Student: The target is coproporphyrinogen III oxidase from Enterococcus, possibly just one domain of it: MPKHDFTIVPHSEKLTYKDVELKDAVSVDDALILYLLDSLQWVESSWNDIFKKNIGINYYGVTFFVGEEITHLKSILESWVSLFKNAPNEFTMQKAIYPEEPFFKENILKELLSVIKLCDTALLENNVLVHYGI

The starting design is an 86-residue minibinder: MKNLSEIERRRLEIHLGSLKYHYSEVLKNGKPDDRFVERAREAIAAAYGKTYEEVKEEYPADSDGDFEKFKEDVAEVIEEIEEILK

Structure prediction before any mutation:
Amino acid sequence: MPKHDFTIVPHSEKLTYKDVELKDAVSVDDALILYLLDSLQWVESSWNDIFKKNIGINYYGVTFFVGEEITHLKSILESWVSLFKNAPNEFTMQKAIYPEEPFFKENILKELLSVIKLCDTALLENNVLVHYGI
Amino acid sequence: MKNLSEIERRRLEIHLGSLKYHYSEVLKNGKPDDRFVERAREAIAAAYGKTYEEVKEEYPADSDGDFEKFKEDVAEVIEEIEEILK
Repeated sequence: MPKHDFTIVPHSEKLTYKDVELKDAVSVDDALILYLLDSLQWVESSWNDIFKKNIGINYYGVTFFVGEEITHLKSILESWVSLFKNAPNEFTMQKAIYPEEPFFKENILKELLSVIKLCDTALLENNVLVHYGI
Repeated sequence: MKNLSEIERRRLEIHLGSLKYHYSEVLKNGKPDDRFVERAREAIAAAYGKTYEEVKEEYPADSDGDFEKFKEDVAEVIEEIEEILK
């Protein structure tokens, strides 16, 4: 099952995708990303290079979020947490590339809260939140 | 000849996109780091319904010679999937 990885790297004016290490990354199932992908496209970001400004996530590559971009991403993820609290304990996602695969609410909420924690840490340390696509 | 279902086609298209990104941005242009090799293997595994370990054994990348072969093999997998999707 393809997954997206989230991690934190030190802030640098010359940061590119080649500087990213995925040690201690939080993985999020691609099915979850696809389910609400349009909401992620509301957040300003940078793709592959911290100066190459874009909107949303680089689905296959690296996305950087800094400062208020991290705050905006965190707010969206908190809304996802609220949404999925209303889900059944077990369900499937029709937009996933494996729509027959069951998902468990508890695991989804744990994944989302872990990324929110990374957002908080990145903001506190004034570092960069990194998304690494499939 | 069997036709792919809509979901089977979408699944292959997503994995093809991942393979093409890793080939063009990393593998083709130099010696890749381990994370891009792992991502390409994950995409191959998912596209062919294999385990990661089966793909790692079939597509080694432990030496400079293995890396050059790995790049050629990924390019061939990309072409094969593109043919399936036609």

Where do they meet?

Tutor: Binder helix 1 runs along target loops carrying Y59 to G61 and K95 to E100. Helix 2 meets the target's Y17, strand residues K3, D5 and Y132, and chain end, G133 and I134. Structures and outcomes alike are computed rather than measured, with each effect drawn from comparing predicted interfaces.

Student: Give a verdict on the binder swaps R to F at position 35 and A to D at position 46: tighter, looser, or same binding?

Tutor: Much looser, by prediction. On helix 2, R35 hydrogen-bonds to the backbone of target Y17 and V20. Phenylalanine rests against target L22 and Y132 but cannot make those bonds, a plausible cost. Position 46 only grazes target Y98 either way.

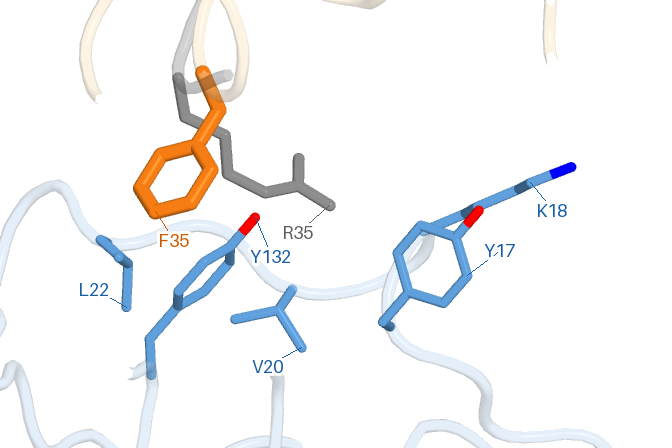
R to F at position 35 near target Y17, V20, L22 and Y132, with the old side chain gray, the new one orange and target residues blue. Here and below, any dashes link polar atoms that lie close in one sampled model; only those that persist from model to model count as bonds in the text.

Student: Rank Y to Q at position 21 plus R to Y at position 39 against the running best: which binds more strongly?

Tutor: Neither; they look equivalent in prediction. On helix 1, Q21 keeps target Y60 but loses G61 and the hydrogen bond to N48. On helix 2, Y39 gives up the salt bridge to target D5 but still bonds to K3's backbone. New bonds from binder R35 and E42 may compensate. The starting design stays.

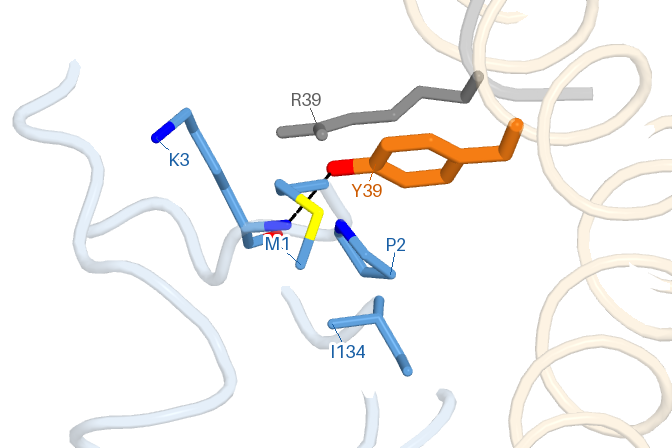
R to Y at position 39 near target P2, K3 and I134, with the old binder laid onto the new pose.

Student: Would R to G at position 10 with Y to L at position 21 be a step backward?

Tutor: Yes, predicted binding worsens greatly. Glycine drops helix 1's hydrogen bond to the backbone of target K95 and may loosen the helix. L21 loses target N48 and reaches Y132 through I134 as the pose shifts. Either swap could be responsible.

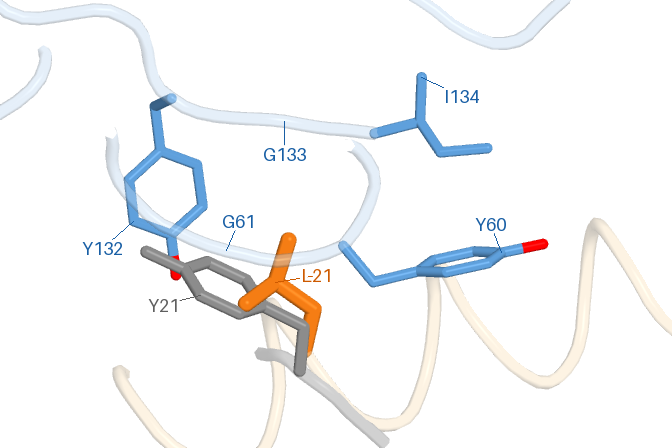
Y to L at position 21 near target Y60, Y132 and I134, with the old binder laid onto the new pose.

Student: Should I expect Y to R at position 21 with V to I at position 26 to leave binding intact, or change it?

Tutor: The prediction is a change for the worse. R21 trades a hydrogen bond with target N48 for one with Y132, while binder I14 and S18 lose packing on target Y59 and Y60. Position 26 makes no lasting contact, so I suspect the long arginine unsettles helix 1's fit.

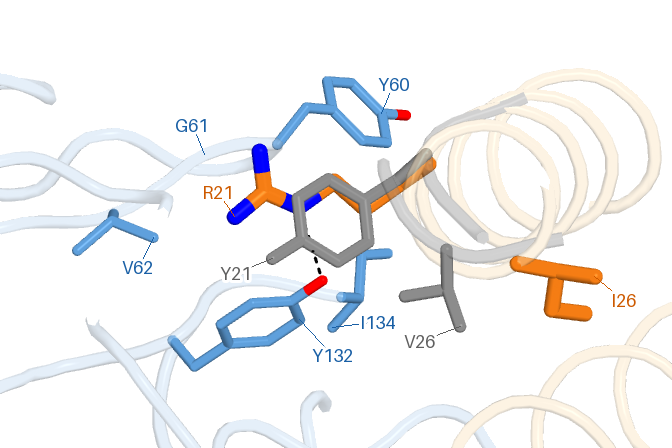
Y to R at position 21 and V to I at position 26 with target Y60, G61 and Y132, the old binder laid onto the new pose.

Student: What would you expect from I to L at position 7 with R to Y at position 11?

Tutor: Expect far weaker binding, with no reliable pose. On helix 1, I7 lies against target I97 and P99, while R11 contacts I97 and Y98 and forms a salt bridge with E100. Tyrosine cannot supply that charge, though the leucine may also matter.

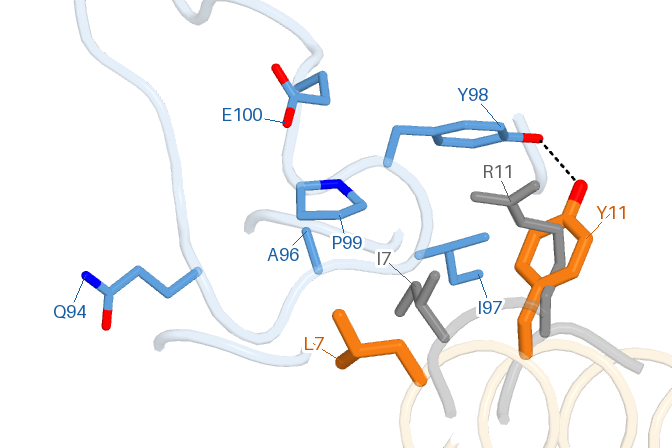
R to Y at position 11 and I to L at position 7 near target I97 through E100.

Student: Would S to N at position 18 hurt how this binder sticks?

Tutor: Yes, it's predicted to hurt badly. Midway along helix 1, S18 nestles against target Y60 and I134 and hydrogen-bonds to I134's backbone. Asparagine touches both but loses the bond. This lone swap suggests the spot needs a small hydroxyl side chain.

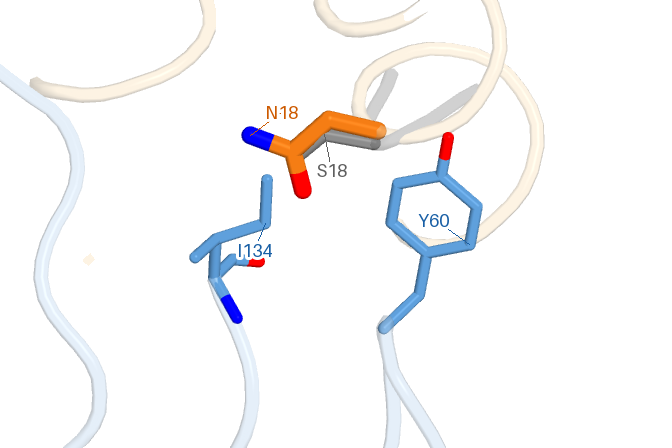
S to N at position 18 near target Y60 and I134.

Student: Your verdict on S to V at position 18 with R to K at position 39?

Tutor: Far looser in prediction, and the placement becomes uncertain. Valine has no hydroxyl to offer target I134, which fits the asparagine result. Lysine keeps the charge R39 presents to target D5, but its share is unresolved.

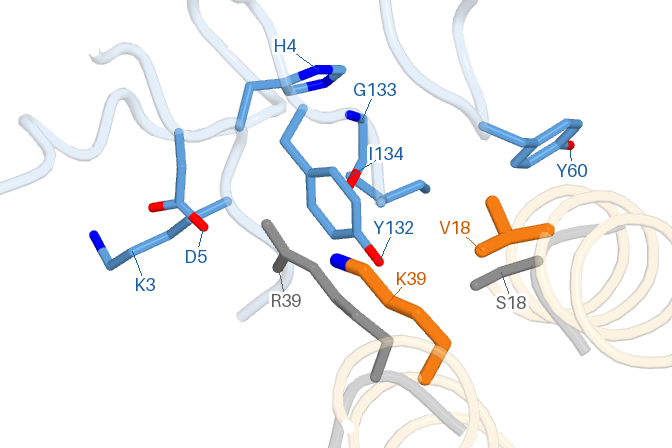
R to K at position 39 and S to V at position 18 near target D5, Y60 and I134, with the mutant laid onto the earlier pose.

Student: Which ranks higher, the running best or H to R at position 15 with R to Q at position 39?

Tutor: The running best is predicted to bind more strongly. On helix 1, R15 keeps target P2 but loses histidine's hydrogen bond to Y98. Neutral Q39 retains only target I134, dropping the D5 salt bridge and the backbone bonds to K3 and G133. Both losses could contribute.

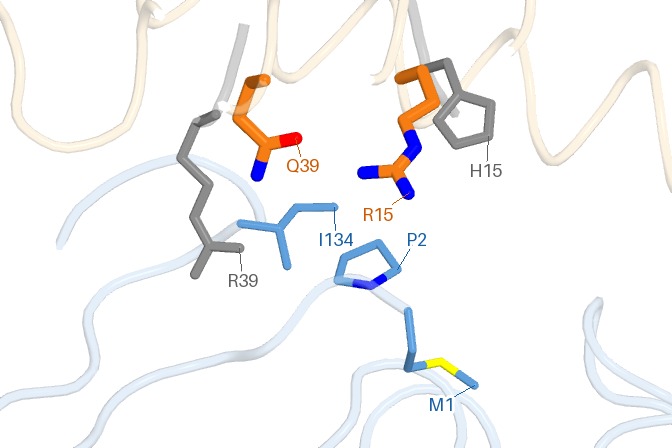
R to Q at position 39 and H to R at position 15 near target P2 and I134, with the old binder laid onto the new pose.

Student: Would R to K at both positions 10 and 11 set the binder back?

Tutor: Yes, modelled binding worsens. K10 exchanges the bond to target K95's backbone for packing on I97. K11 still touches target I97 and Y98, but loses the I97 backbone bond and the E100 salt bridge. Keeping the charge doesn't preserve the contacts here.

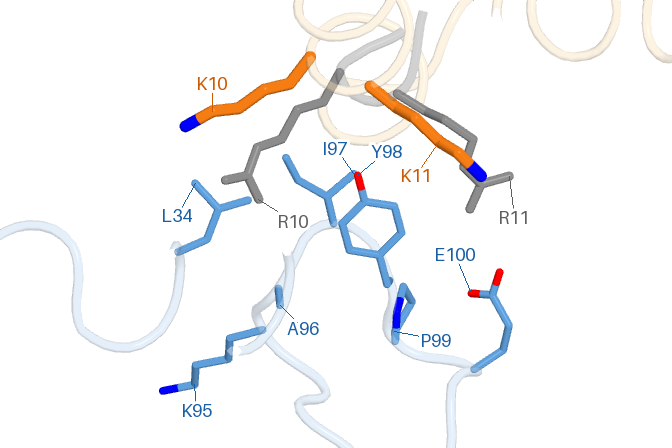
R to K at positions 10 and 11 near target K95, I97, Y98 and E100.

Student: Does E to Y at position 13 with F to M at position 36 leave binding intact, or change it?

Tutor: It changes for the worse, by prediction. Position 13 on helix 1 only brushes target Y60 either way. On helix 2, F36 rests against target Y17, which methionine scarcely reaches. Lost ring packing is a possible cause.

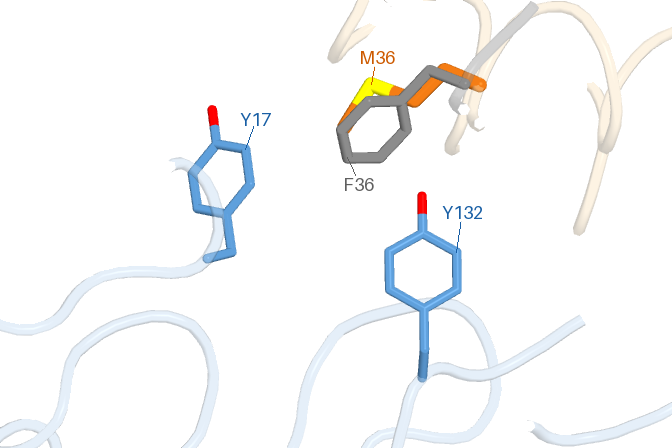
F to M at position 36 near target Y17 and Y132.

Student: What would you expect from R to K at position 10 alone?

Tutor: Expect stronger binding, probably. Lysine again gives up target K95's backbone and lies against I97, where its carbon chain may suit the hydrophobic surface. Binder I7 moves its packing from target P99 to K95. This mutant becomes the running best, and it implicates position 11 in the double lysine's setback.

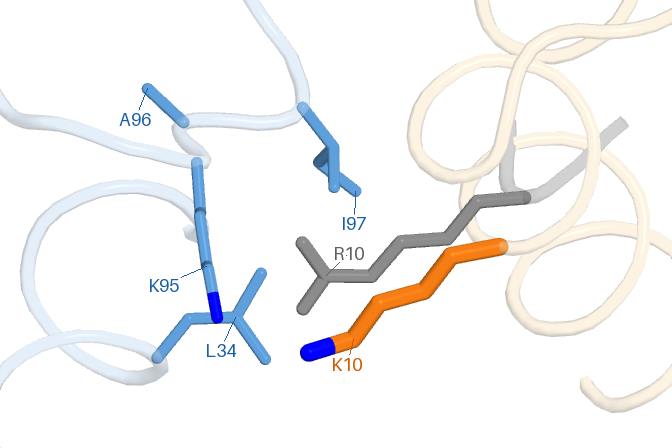
R to K at position 10 near target K95 and I97.

Student: Would I to F at position 14 with H to D at position 22 hurt?

Tutor: Yes, severely, in a prediction that settles on no dependable pose. Both sit on helix 1. I14 fits against target L34 and Y59, where a ring may be too bulky. H22 hydrogen-bonds to the backbone of target I134, whose oxygens could repel aspartate.

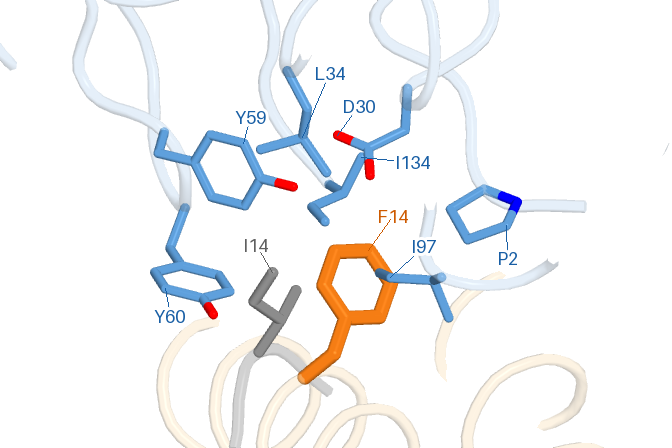
I to F at position 14 near target L34, Y59 and Y60.

Student: Tighter, looser or the same with K to A at position 10 and R to L at position 39?

Tutor: Much looser, as modelled. L39 keeps no stable contact, losing target D5 and Y132 through I134. The pose shifts, A10 ends up by target Y17, and binder I7 and R11 leave I97 too. Both helices seem to lose their footing.

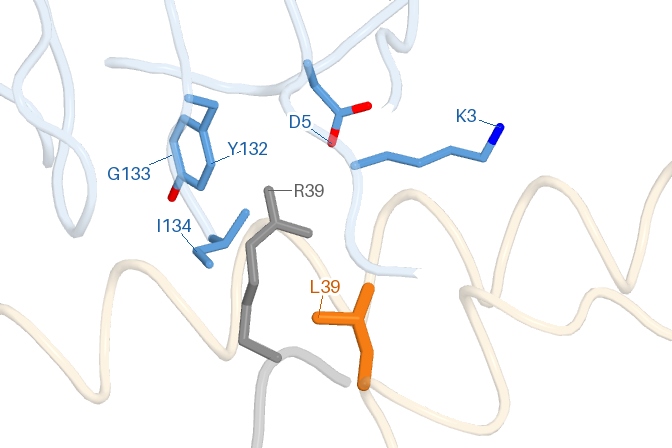
R to L at position 39 near target D5, Y132 and I134.

Student: Rank D to E at position 64 against the running best.

Tutor: The running best is far stronger in prediction. Neither acid, out on helix 4, has a lasting target contact. Binder I14 loses target L34 and its backbone bond to Y60, but the contacts don't explain how so distant a swap does that.

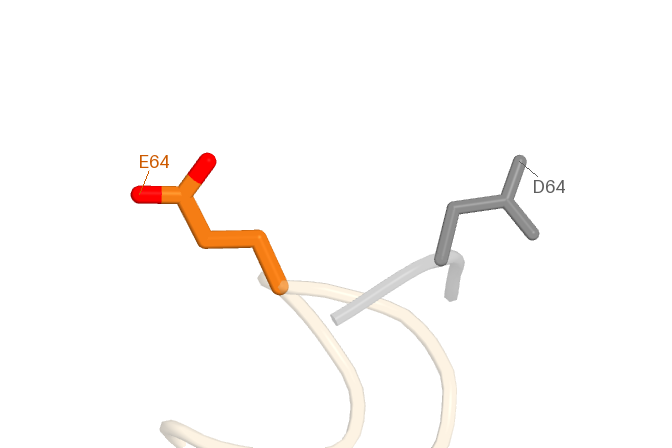
D to E at position 64, with the old binder laid onto the new pose and no target residue close enough to draw.

Student: Would E to K at position 13 with R to K at position 39 be a step backward?

Tutor: Yes, a large one in predicted binding. K13 loses a faint touch on target Y60. K39 keeps only target I134, without the D5 salt bridge or G133 backbone bond. The charge reversal at 13 might disturb the fit, but neither swap is isolated.

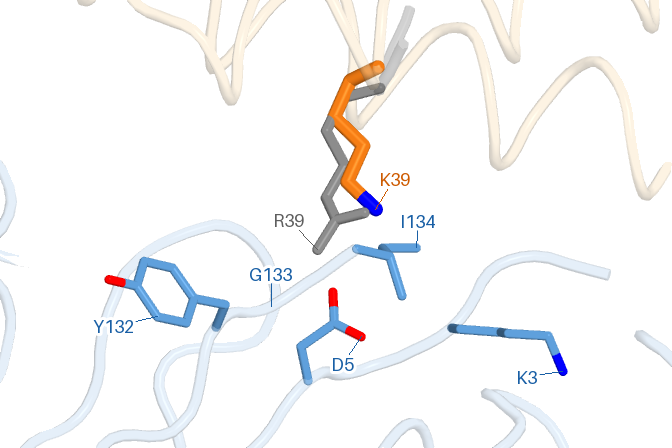
R to K at position 39 near target D5, G133 and I134.

Student: Should H to Q at position 15 with E to D at position 25 leave binding intact, or change it?

Tutor: Change it, for the better, according to the prediction. Q15 sheds histidine's packing but, unlike arginine, keeps the hydrogen bond to target Y98. Farther along helix 1, D25 bonds to and rests against target Y17, as glutamate does. Binder S18 gains packing on target I134, though the contacts only partly explain the gain. Both swaps join the running best.

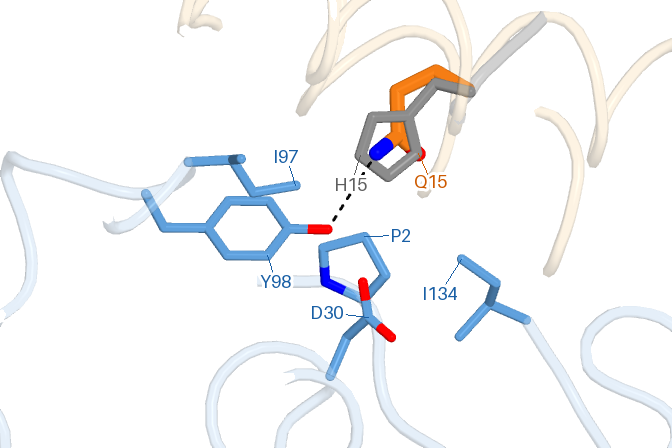
H to Q at position 15 near target P2 and Y98.

Student: What would you expect from E to K at position 38 with R to K at position 39?

Tutor: Stronger binding is expected. E38 has no steady contact, whereas K38 forms a salt bridge with target D5. This time K39 also pairs with D5, bonds to the backbone of K3 and G133, and lies against Y132 and I134. Replacing a neighboring acid with a base may help it settle there. Both swaps are carried forward.

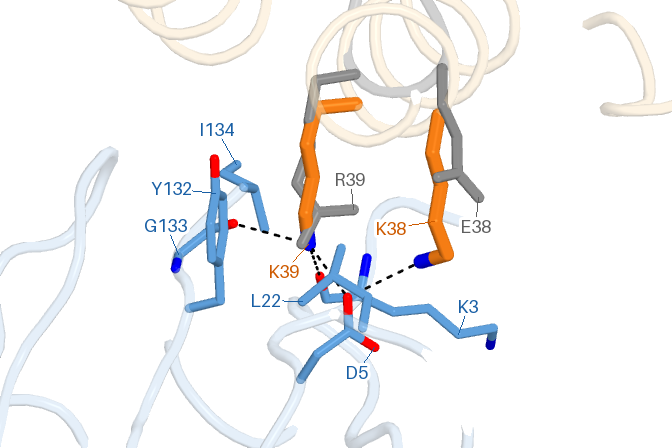
R to K at position 39 and E to K at position 38 near target K3, D5 and Y132 through I134.

Student: Would H to D at position 22 with N to F at position 29 hurt?

Tutor: Yes, it's predicted to hurt greatly, leaving no trustworthy pose. H22 now bonds to the backbone of target Y60 and I134, while N29, also on helix 1, just skims target Y17 and K18. Both mutants with D22 fare this way, casting suspicion on the acid, though it never appears alone.

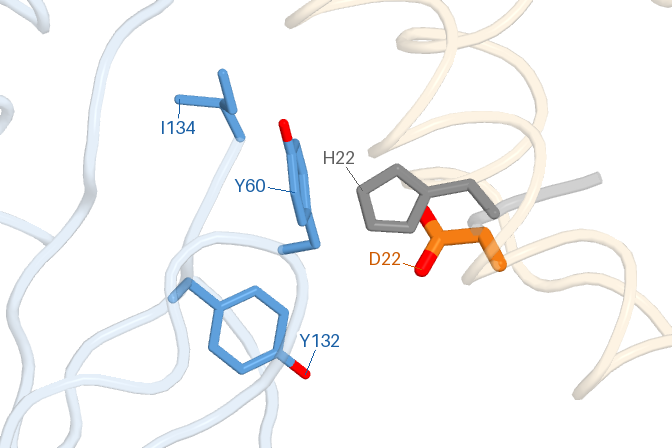
H to D at position 22 near target Y60, Y132 and I134.

Student: Which design is best overall?

Tutor: The one carrying K10, Q15, D25, K38 and K39, with a confident modelled interface and far better predicted binding than the start: MKNLSEIERKRLEIQLGSLKYHYSDVLKNGKPDDRFVKKAREAIAAAYGKTYEEVKEEYPADSDGDFEKFKEDVAEVIEEIEEILK

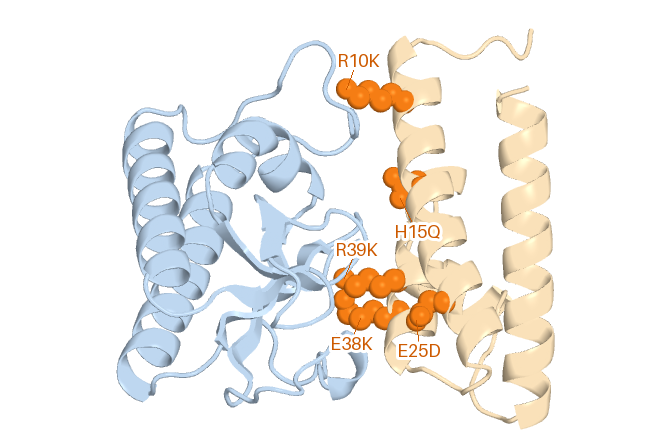
The final complex, with the target pale blue, the binder pale orange and side chains that differ from the start as orange spheres.

Student: So what does this target want from a binder?

Tutor: On helix 1, the predictions favor I7, K10 and I14 packing around target I97, and R11 reaching target E100. They favor hydrogen bonds from Q15 to target Y98, from D25 to Y17, and from small S18 and H22 to the backbone of I134. Y21 suits target Y60 and G61, although glutamine is tolerated alongside Y39.

On helix 2, they favor R35 bonding to the target backbone around Y17 and V20, a ring at 36, and lysines at 38 and 39 together facing target D5. Lysine at 39 does poorly in its other pairings.

The clearest things to avoid are asparagine at 18 and, for unclear reasons, glutamate at 64. Paired swaps also caution against replacing R11 or R35, valine at 18, a ring at 14, an acid at 22, leucine or arginine at 21, and leucine or glutamine at 39.